Mutating a minibinder against a Lacihabitans soyangensis tail fiber protein

The target was a tail fiber domain-containing protein from Lacihabitans soyangensis, possibly a single domain of it.

Target sequence: MKRSGTATGAYNNVSDIRLKKDIKPLLSSLSKLNKLKGFNYYWKTDSSSSSLKTGVIAQEIKEIFPELVQEDEKGVLSVNYIGLIPHLVEAVKDQNQQIQTLK

Starting binder sequence: GGEEVKEEMKPLIAELKSIIEKMDNDNTPEVIKLLEEFESVLNGNGDGEFDVPDFSDDDDDSDDQMEKMEKMIAKLAAAIAKLLKS

In silico complex, binder last:
Amino acid sequence: MKRSGTATGAYNNVSDIRLKKDIKPLLSSLSKLNKLKGFNYYWKTDSSSSSLKTGVIAQEIKEIFPELVQEDEKGVLSVNYIGLIPHLVEAVKDQNQQIQTLK
Amino acid sequence: GGEEVKEEMKPLIAELKSIIEKMDNDNTPEVIKLLEEFESVLNGNGDGEFDVPDFSDDDDDSDDQMEKMEKMIAKLAAAIAKLLKS
């Protein structure tokens, strides 16, 4: 599908196959997920009253899931957390399929 | 914005729950609990009071909701990784 910078499809509310191209299955999601680490942290700018945060470190995610990491013009990395969910699905399906095969 | 993201995630969360419920694993209860909490957030209870904090007067309120979502995804990913290793 052609991308023109408009808001349509920018927040992934549309999933129709006719709007997608170069569709490829996710590979190795199980092995990649095994490398993923979650952390508790505070932002350096947090006040003394700020709540504890939970998340991932973008530099680590870039090594595992580079497609989920974007860099802004200042060099600050961000993570598409929503994009992790399809990988979770594929990893669970892979594990479940291996269990069924052993039966 | 946020409503559109929630609608994309609902079928993925439902699929995870369906598969994991069938697994005979000591970590299944923990993962199911997280998935049900996630579903509750995604459905918004329908009346809206549980979707958004009271500080909705500016764009900073959307950042708090995203941090909550990121926290839930990180916890879910860690719990699933633990389940799959066992």
């Amino acid at each position: 599908m052609k991308r023109s910078g408009t808001a349509t499809g920018a927040y992934n509310n549309v999933s129709d196959i006719r709007l997608k191209k170069d569709i490829k299955p996710l590979l190795s999601s199980l092995s990649k997920l095994n490398k993923l680490k979650g952390f508790n942290y505070y932002w350096k700018t947090d006040s003394s009253s700020s709540s504890l945060k939970t998340g991932v470190i973008a530099q680590e995610i870039k090594e595992i899931f580079p497609e989920l990491v974007q860099e802004d013009e200042k060099g600050v990395l961000s993570v598409n957390y929503i994009g992790l969910i399809p990988h979770l699905v594929e990893a669970v399906k892979d594990q479940n399929q291996q269990i069924q095969t052993l039966k | 914005g946020g409503e559109e993201v929630k609608e994309e995630m609902k079928p993925l969360i439902a699929e995870l729950k369906s598969i994991i419920e069938k697994m005979d694993n000591d970590n299944t209860p923990e993962v199911i609990k997280l998935l049900e909490e996630f579903e509750s957030v995604l459905n918004g209870n329908g009346d809206g009071e549980f979707d958004v904090p009271d500080f909705s007067d500016d764009d900073d309120d959307s950042d708090d909701q995203m941090e909550k979502m990121e926290k839930m995804i990180a916890k879910l990913a860690a719990a699933i990784a633990k389940l799959l290793k066992s």

Nothing here was measured: every structure and every effect on binding is a computed prediction.

Step 1. The starting binder, the first template, received glutamate 4 to asparagine, glutamate 8 to phenylalanine, leucine 12 to isoleucine and phenylalanine 38 to isoleucine. The set was predicted to be damaging and was dropped. Phe8 found a nonpolar contact with target Ile82, and Ile12 kept the one with target Ile85, but Ile38 no longer reached Ile85. Losing the long aromatic side chain there may have outweighed the new contact.

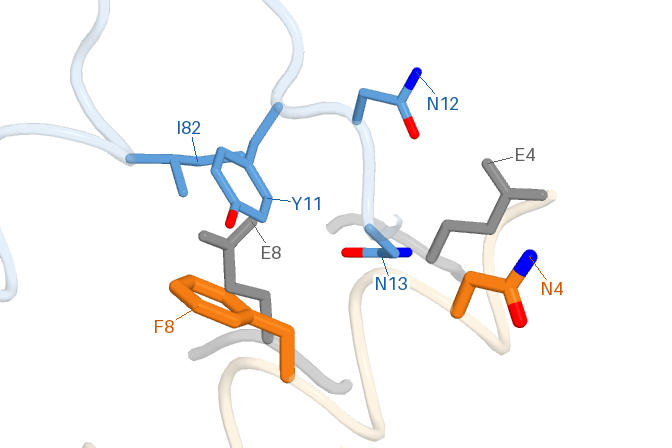
Glutamate 4 to asparagine and glutamate 8 to phenylalanine near target Asn13 and Ile82, with old side chains gray, new ones orange and target residues blue. Here and below, any dashes link polar atoms that lie close in one sampled model; the description keeps to bonds found in a majority of the models.

Step 2. Glutamate 4 to phenylalanine, phenylalanine 38 to valine, glutamate 70 to tyrosine and isoleucine 73 to phenylalanine together gave a large predicted loss. In the template, Ile73 of the third helix sat among target Tyr81, Ile82, Leu84 and Ile85. Phe73 lost Leu84, Tyr70 only grazed target Tyr81, and Val38 fell short of Ile85. The binder also moved, giving up contacts with target Gly55 and Leu88, perhaps because the bulkier rings fitted poorly.

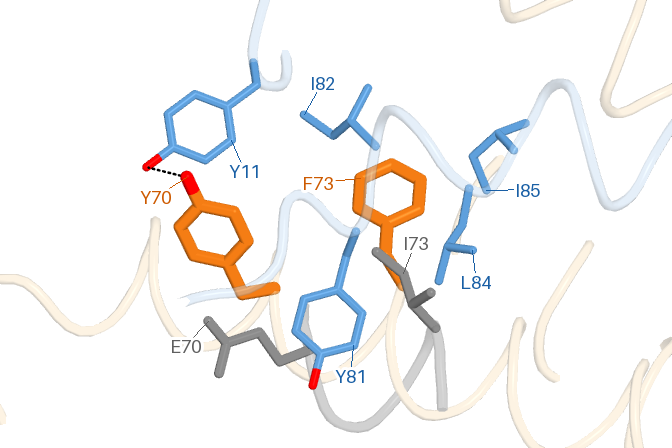
Isoleucine 73 to phenylalanine and glutamate 70 to tyrosine, with target Tyr81, Ile82, Leu84 and Ile85.

Step 3. With leucine 12 to methionine, isoleucine 19 to leucine, methionine 23 to arginine and threonine 28 to alanine, the binder was predicted to bind more tightly, and it became the template. Met12, in the first helix, reached target Pro86 as well as Ile85. Leu19 stayed against target Val92 and Lys93 and made a backbone hydrogen bond to Asn96. In the following loop, Met23 had simply rested on Asn96, whereas Arg23 hydrogen-bonded to target Gln95 and Asn96 and lay against Ile99. Arginine's long stem and polar tip plausibly suited this mixed surface, although no mutation was tested alone. Ala28 made no lasting target contact.

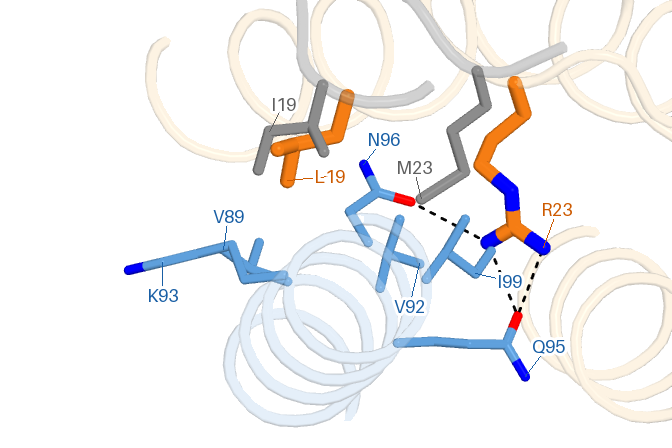
Isoleucine 19 to leucine and methionine 23 to arginine, with target Val92, Lys93, Gln95, Asn96 and Ile99.

Step 4. The modelled interaction got much weaker with valine 5 to methionine, glutamate 15 to threonine, arginine 23 to lysine and isoleucine 73 to threonine. Met5 gained target Ile82, but the shorter Thr15 hardly reached target Val89. Lys23 kept the hydrogen bonds to target Gln95 and Asn96 without arginine's packing against Gln95 and Ile99, and the small, polar Thr73 lost target Ile82 and Leu84. Thinner packing at several sites probably added up.

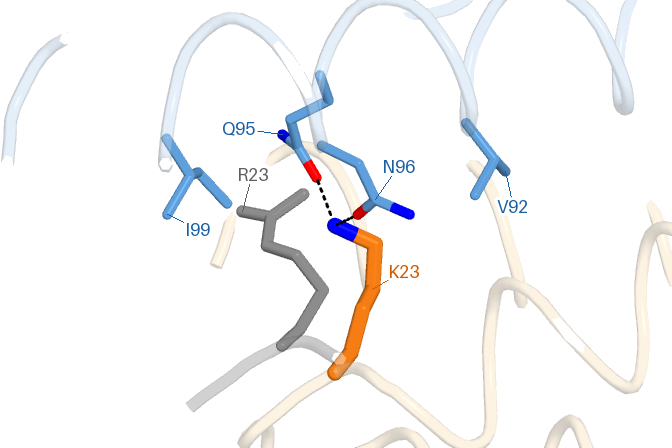
Arginine 23 to lysine, with target Gln95, Asn96 and Ile99.

Step 5. Glutamate 8 to glycine with isoleucine 73 to phenylalanine was predicted to be severely damaging. Neither residue at position 8 held a target contact. Phe73 retained target Tyr81 and Ile85 but lost Ile82 and Leu84, the binder shifted, and its Ala77 left target Leu88. As in step 2, the ring seemed a poor shape for this site, though glycine might also have loosened the first helix.

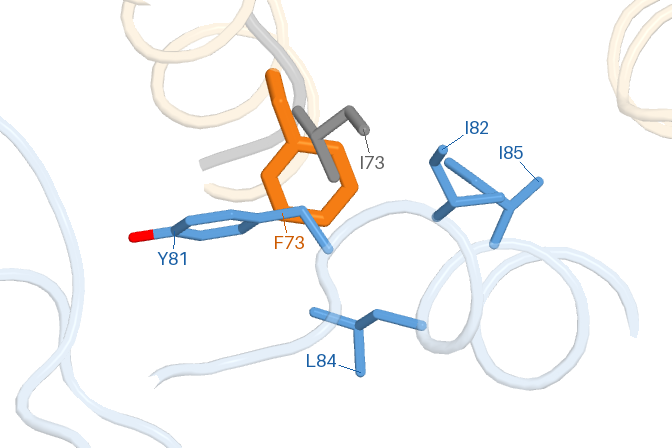
Isoleucine 73 to phenylalanine, with target Tyr81, Ile82, Leu84 and Ile85.

Step 6. Aspartate 63 to glutamate and alanine 74 to proline were predicted to be tolerated, with no clear change, so the template stayed. Loop position 63 remained out of contact. Pro74 kept target Tyr81 but lost Gly55, and binder Glu70 left Tyr81. Meanwhile binder Ala78 picked up Gly55 and Val5 reached target Ile82. Proline often disturbs a helix, but these gains may have offset the losses.

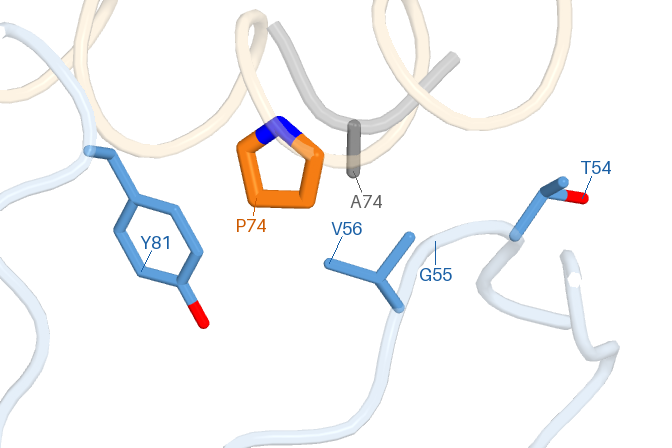
Alanine 74 to proline, with target Thr54, Gly55 and Tyr81.

Step 7. After lysine 6 to tyrosine, leucine 16 to isoleucine, isoleucine 73 to glutamate and lysine 85 to glutamate, the binder was far less likely to bind, by the model. It could not be placed reliably, so only the old contacts offered clues. Leu16 had covered target Leu88, Val89 and Val92, and Lys85 had hydrogen-bonded to the backbone of target Asn34 and Leu36, which glutamate would struggle to reproduce. Putting a charge in Ile73's hydrophobic site was another likely cost.

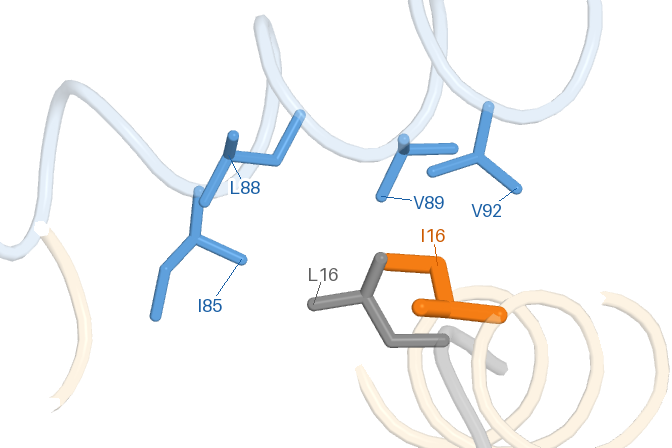
Leucine 16 to isoleucine, with target Leu88, Val89 and Val92.

Step 8. Leucine 19 to glutamate and glutamate 67 to aspartate produced a predicted loss. Glu19 stayed against target Lys93 and added a hydrogen bond to Asn96, but gave up Val92. Asp67 lost only faint contacts with target Trp43 and Lys53, and binder Ala74 left target Gly55. The extra hydrogen bond apparently did not repay the lost nonpolar cover.

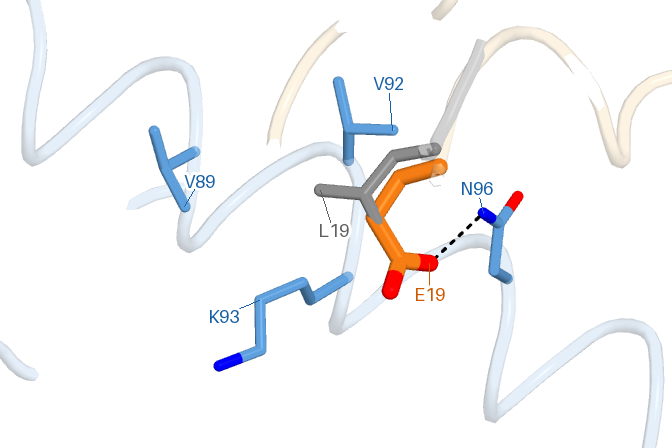
Leucine 19 to glutamate, with target Val92, Lys93 and Asn96.

Step 9. Leucine 19 to arginine, paired with alanine 77 to glutamate, was predicted to bind far more weakly. No dependable arrangement of the complex emerged. Leu19 had rested on target Val92 and Lys93, and Ala77 on target Leu88. Both mutations brought charge to hydrophobic contacts, and Arg19 might also have been repelled by Lys93. Either could have been responsible.

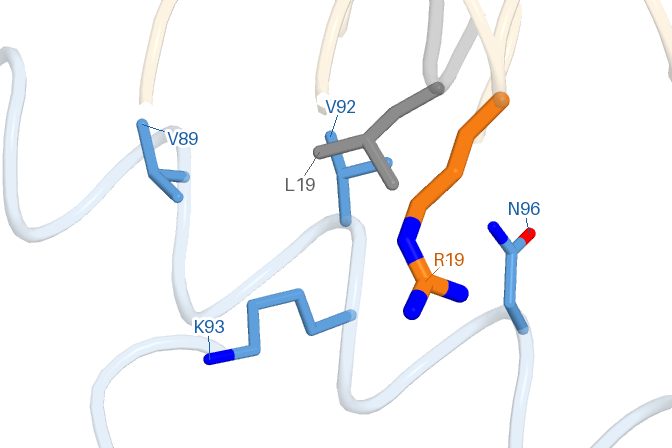
Leucine 19 to arginine, with target Val92, Lys93 and Asn96.

Step 10. A large predicted loss followed isoleucine 80 to phenylalanine and leucine 84 to alanine. Near the end of the third helix, Leu84 had filled a site formed by target Leu30, Leu33, Ala91, Val92 and Gln95. Ala84 kept only the backbone hydrogen bond to Gln95. Phe80 added target Val92, but binder Leu76 and Ala77 came away from target Leu88. The emptied site and the bulkier neighbour probably both mattered.

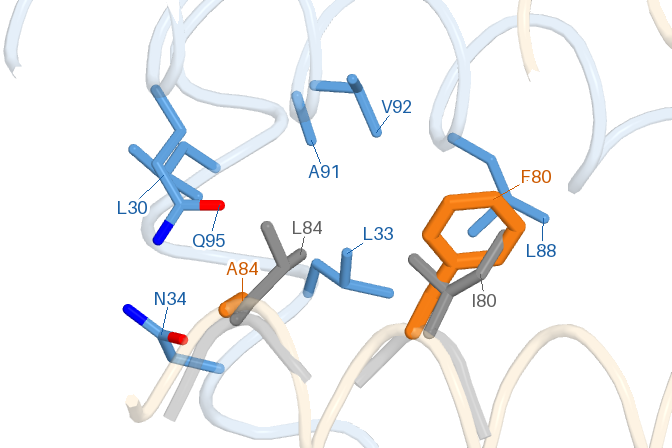
Leucine 84 to alanine and isoleucine 80 to phenylalanine, with target Leu30, Leu33, Leu88, Ala91, Val92 and Gln95.

Step 11. Methionine 12 to leucine and leucine 84 to glutamate weakened the modelled interaction. Leu12 preserved the contacts with target Ile85 and Pro86, which pointed to position 84. Glu84 hydrogen-bonded to target Asn34 and stayed beside Gln95, but abandoned the site's nonpolar residues. Binder Ile80 took over target Leu33 and Val92, which may have softened the loss.

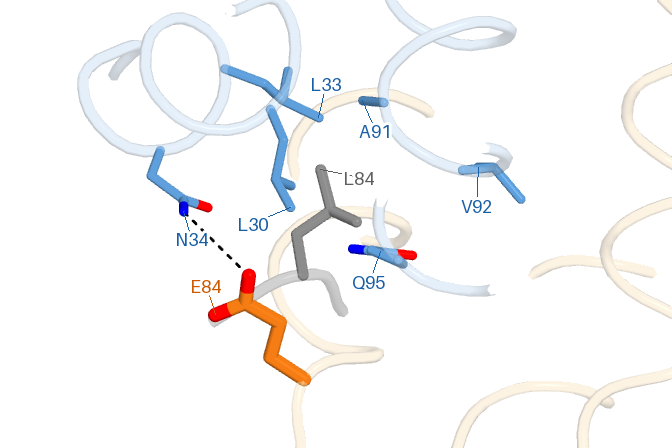
Leucine 84 to glutamate, with target Leu30, Leu33, Asn34, Ala91, Val92 and Gln95.

Step 12. Arginine 23 to alanine with leucine 84 to methionine left the binder less likely to bind, by the model. Met84 reproduced all of leucine's contacts. Ala23, however, lost the hydrogen bonds to target Gln95 and Asn96 along with the contact to Ile99, and the binder changed position. Removing arginine was the likelier cause.

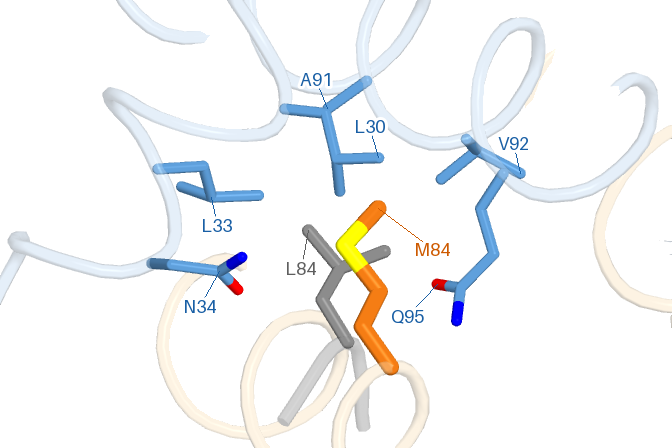
Leucine 84 to methionine, with target Leu30, Leu33, Ala91, Val92 and Gln95.

Step 13. Proline 11 to lysine, arginine 23 to glutamate, glutamate 70 to leucine and alanine 78 to leucine were predicted to be highly damaging. The model could not settle on a placement, so there were no new contacts to explain the result. Glu23 may have been unable to replace arginine's hydrogen bonds to target Gln95 and Asn96, and Leu78 may have crowded target Gly38, which alanine had just brushed.

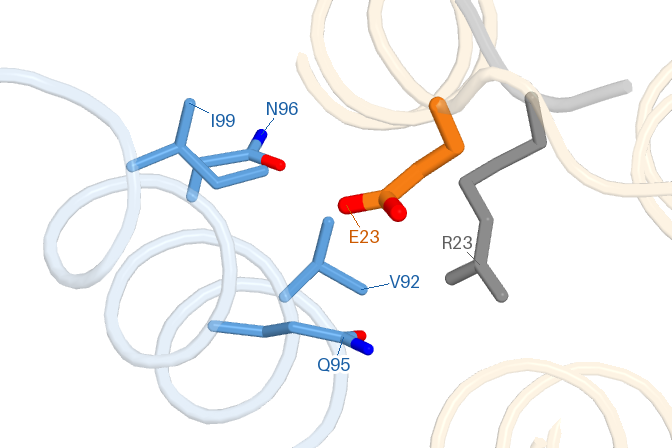
Arginine 23 to glutamate, with target Gln95, Asn96 and Ile99.

Step 14. Phenylalanine 50 to tyrosine and glutamate 70 to arginine were predicted to be advantageous, and both passed into the template. Loop position 50 had no lasting target contact before or after, and Arg70 lay against target Tyr81 as Glu70 had. Arginine can interact favorably with an aromatic ring, but the contacts did not explain the gain or show which mutation supplied it.

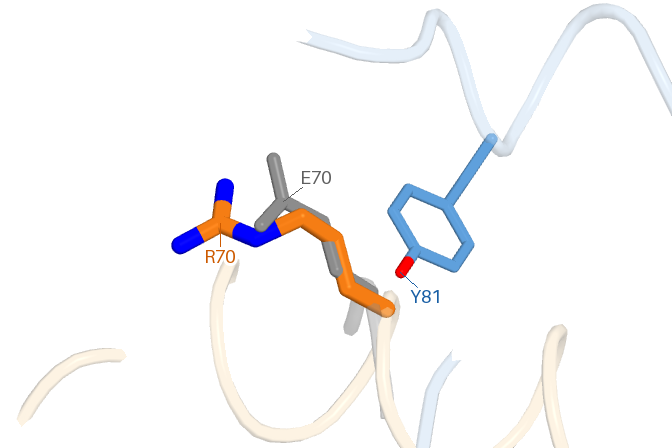
Glutamate 70 to arginine, with target Tyr81.

Step 15. Phenylalanine 38 to glutamate, aspartate 61 to serine, isoleucine 73 to threonine and alanine 74 to proline made the modelled interaction much weaker. Position 38 only skimmed target Ile85 either way, and position 61 stayed clear of the target. Thr73 again lost target Ile82 and Leu84, Pro74 lost Thr54 and Gly55, and binder Arg70 and Lys71 left Tyr81 and Thr54, respectively. Since proline had been tolerated in step 6, Thr73 was a stronger suspect, though Glu38 might also have unsettled the binder's fold.

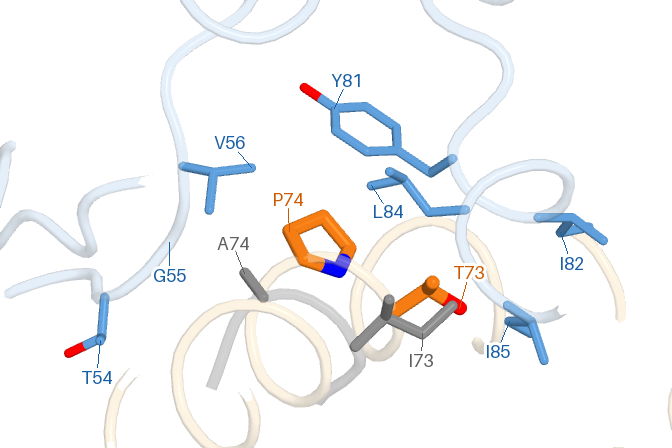
Isoleucine 73 to threonine and alanine 74 to proline, with target Thr54, Gly55, Tyr81, Ile82, Leu84 and Ile85.

Step 16. The combination of glutamate 8 to glutamine, methionine 12 to valine, leucine 16 to methionine and alanine 74 to leucine was predicted to bind much more weakly. Gln8 slipped off target Asn13, the short Val12 lost target Pro86 and scarcely reached Ile85, and Met16 lost target Val92. Leu74 kept alanine's partners, although binder Lys85 came away from target Asn34. Reduced hydrophobic contact along the first helix was a plausible cause.

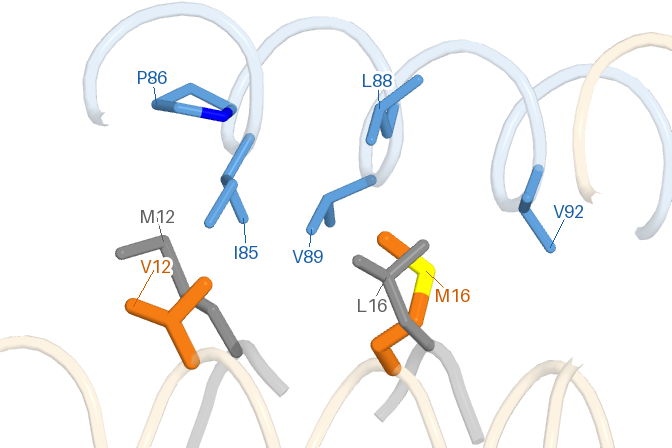
Leucine 16 to methionine and methionine 12 to valine, with target Ile85, Pro86, Leu88, Val89 and Val92.

The best design was the template from step 14, carrying Met12, Leu19, Arg23, Ala28, Tyr50 and Arg70. It was predicted to bind more tightly than the starting binder, and its interface was modelled with confidence.

Final binder sequence: GGEEVKEEMKPMIAELKSLIEKRDNDNAPEVIKLLEEFESVLNGNGDGEYDVPDFSDDDDDSDDQMEKMRKMIAKLAAAIAKLLKS

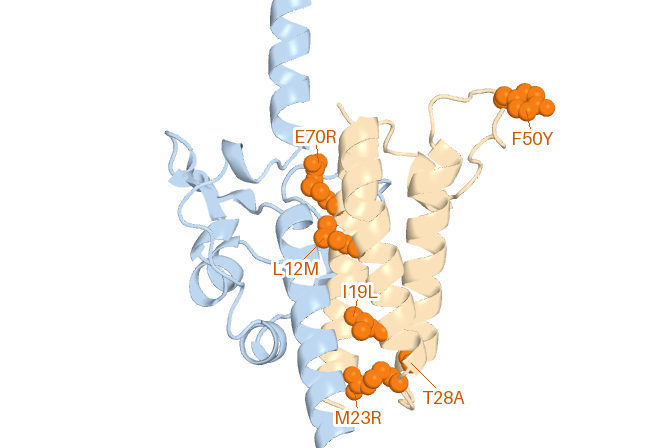
The whole final complex, with the target pale blue, the binder pale orange and the side chains that differ from the start as orange spheres.

The predictions favored a binder whose first and third helices covered the target's largely hydrophobic helical surface from Tyr81 to Val92. On the third helix, they favored isoleucine at position 73 against target Tyr81, Ile82, Leu84 and Ile85, and leucine at 84 in the site around target Leu30, Leu33 and Ala91, where methionine made the same contacts. Binder Leu76, Ala77 and Ile80 covered target Leu88. On the first helix, they favored methionine, or perhaps leucine, at 12, and leucine at 16 and 19. At the edges, the preferred design had Arg23 hydrogen-bonded to target Gln95 and Asn96, Lys85 bonded to the backbone of target Asn34, and, with less certain benefit, Arg70 against target Tyr81.

The predictions argued against charge at binder positions 19, 73, 77 and 84, an aromatic ring at 73 or 80, smaller side chains at 12, 73 or 84, and replacing Arg23 or Phe38. Because every step combined mutations, each of these preferences remained an inference.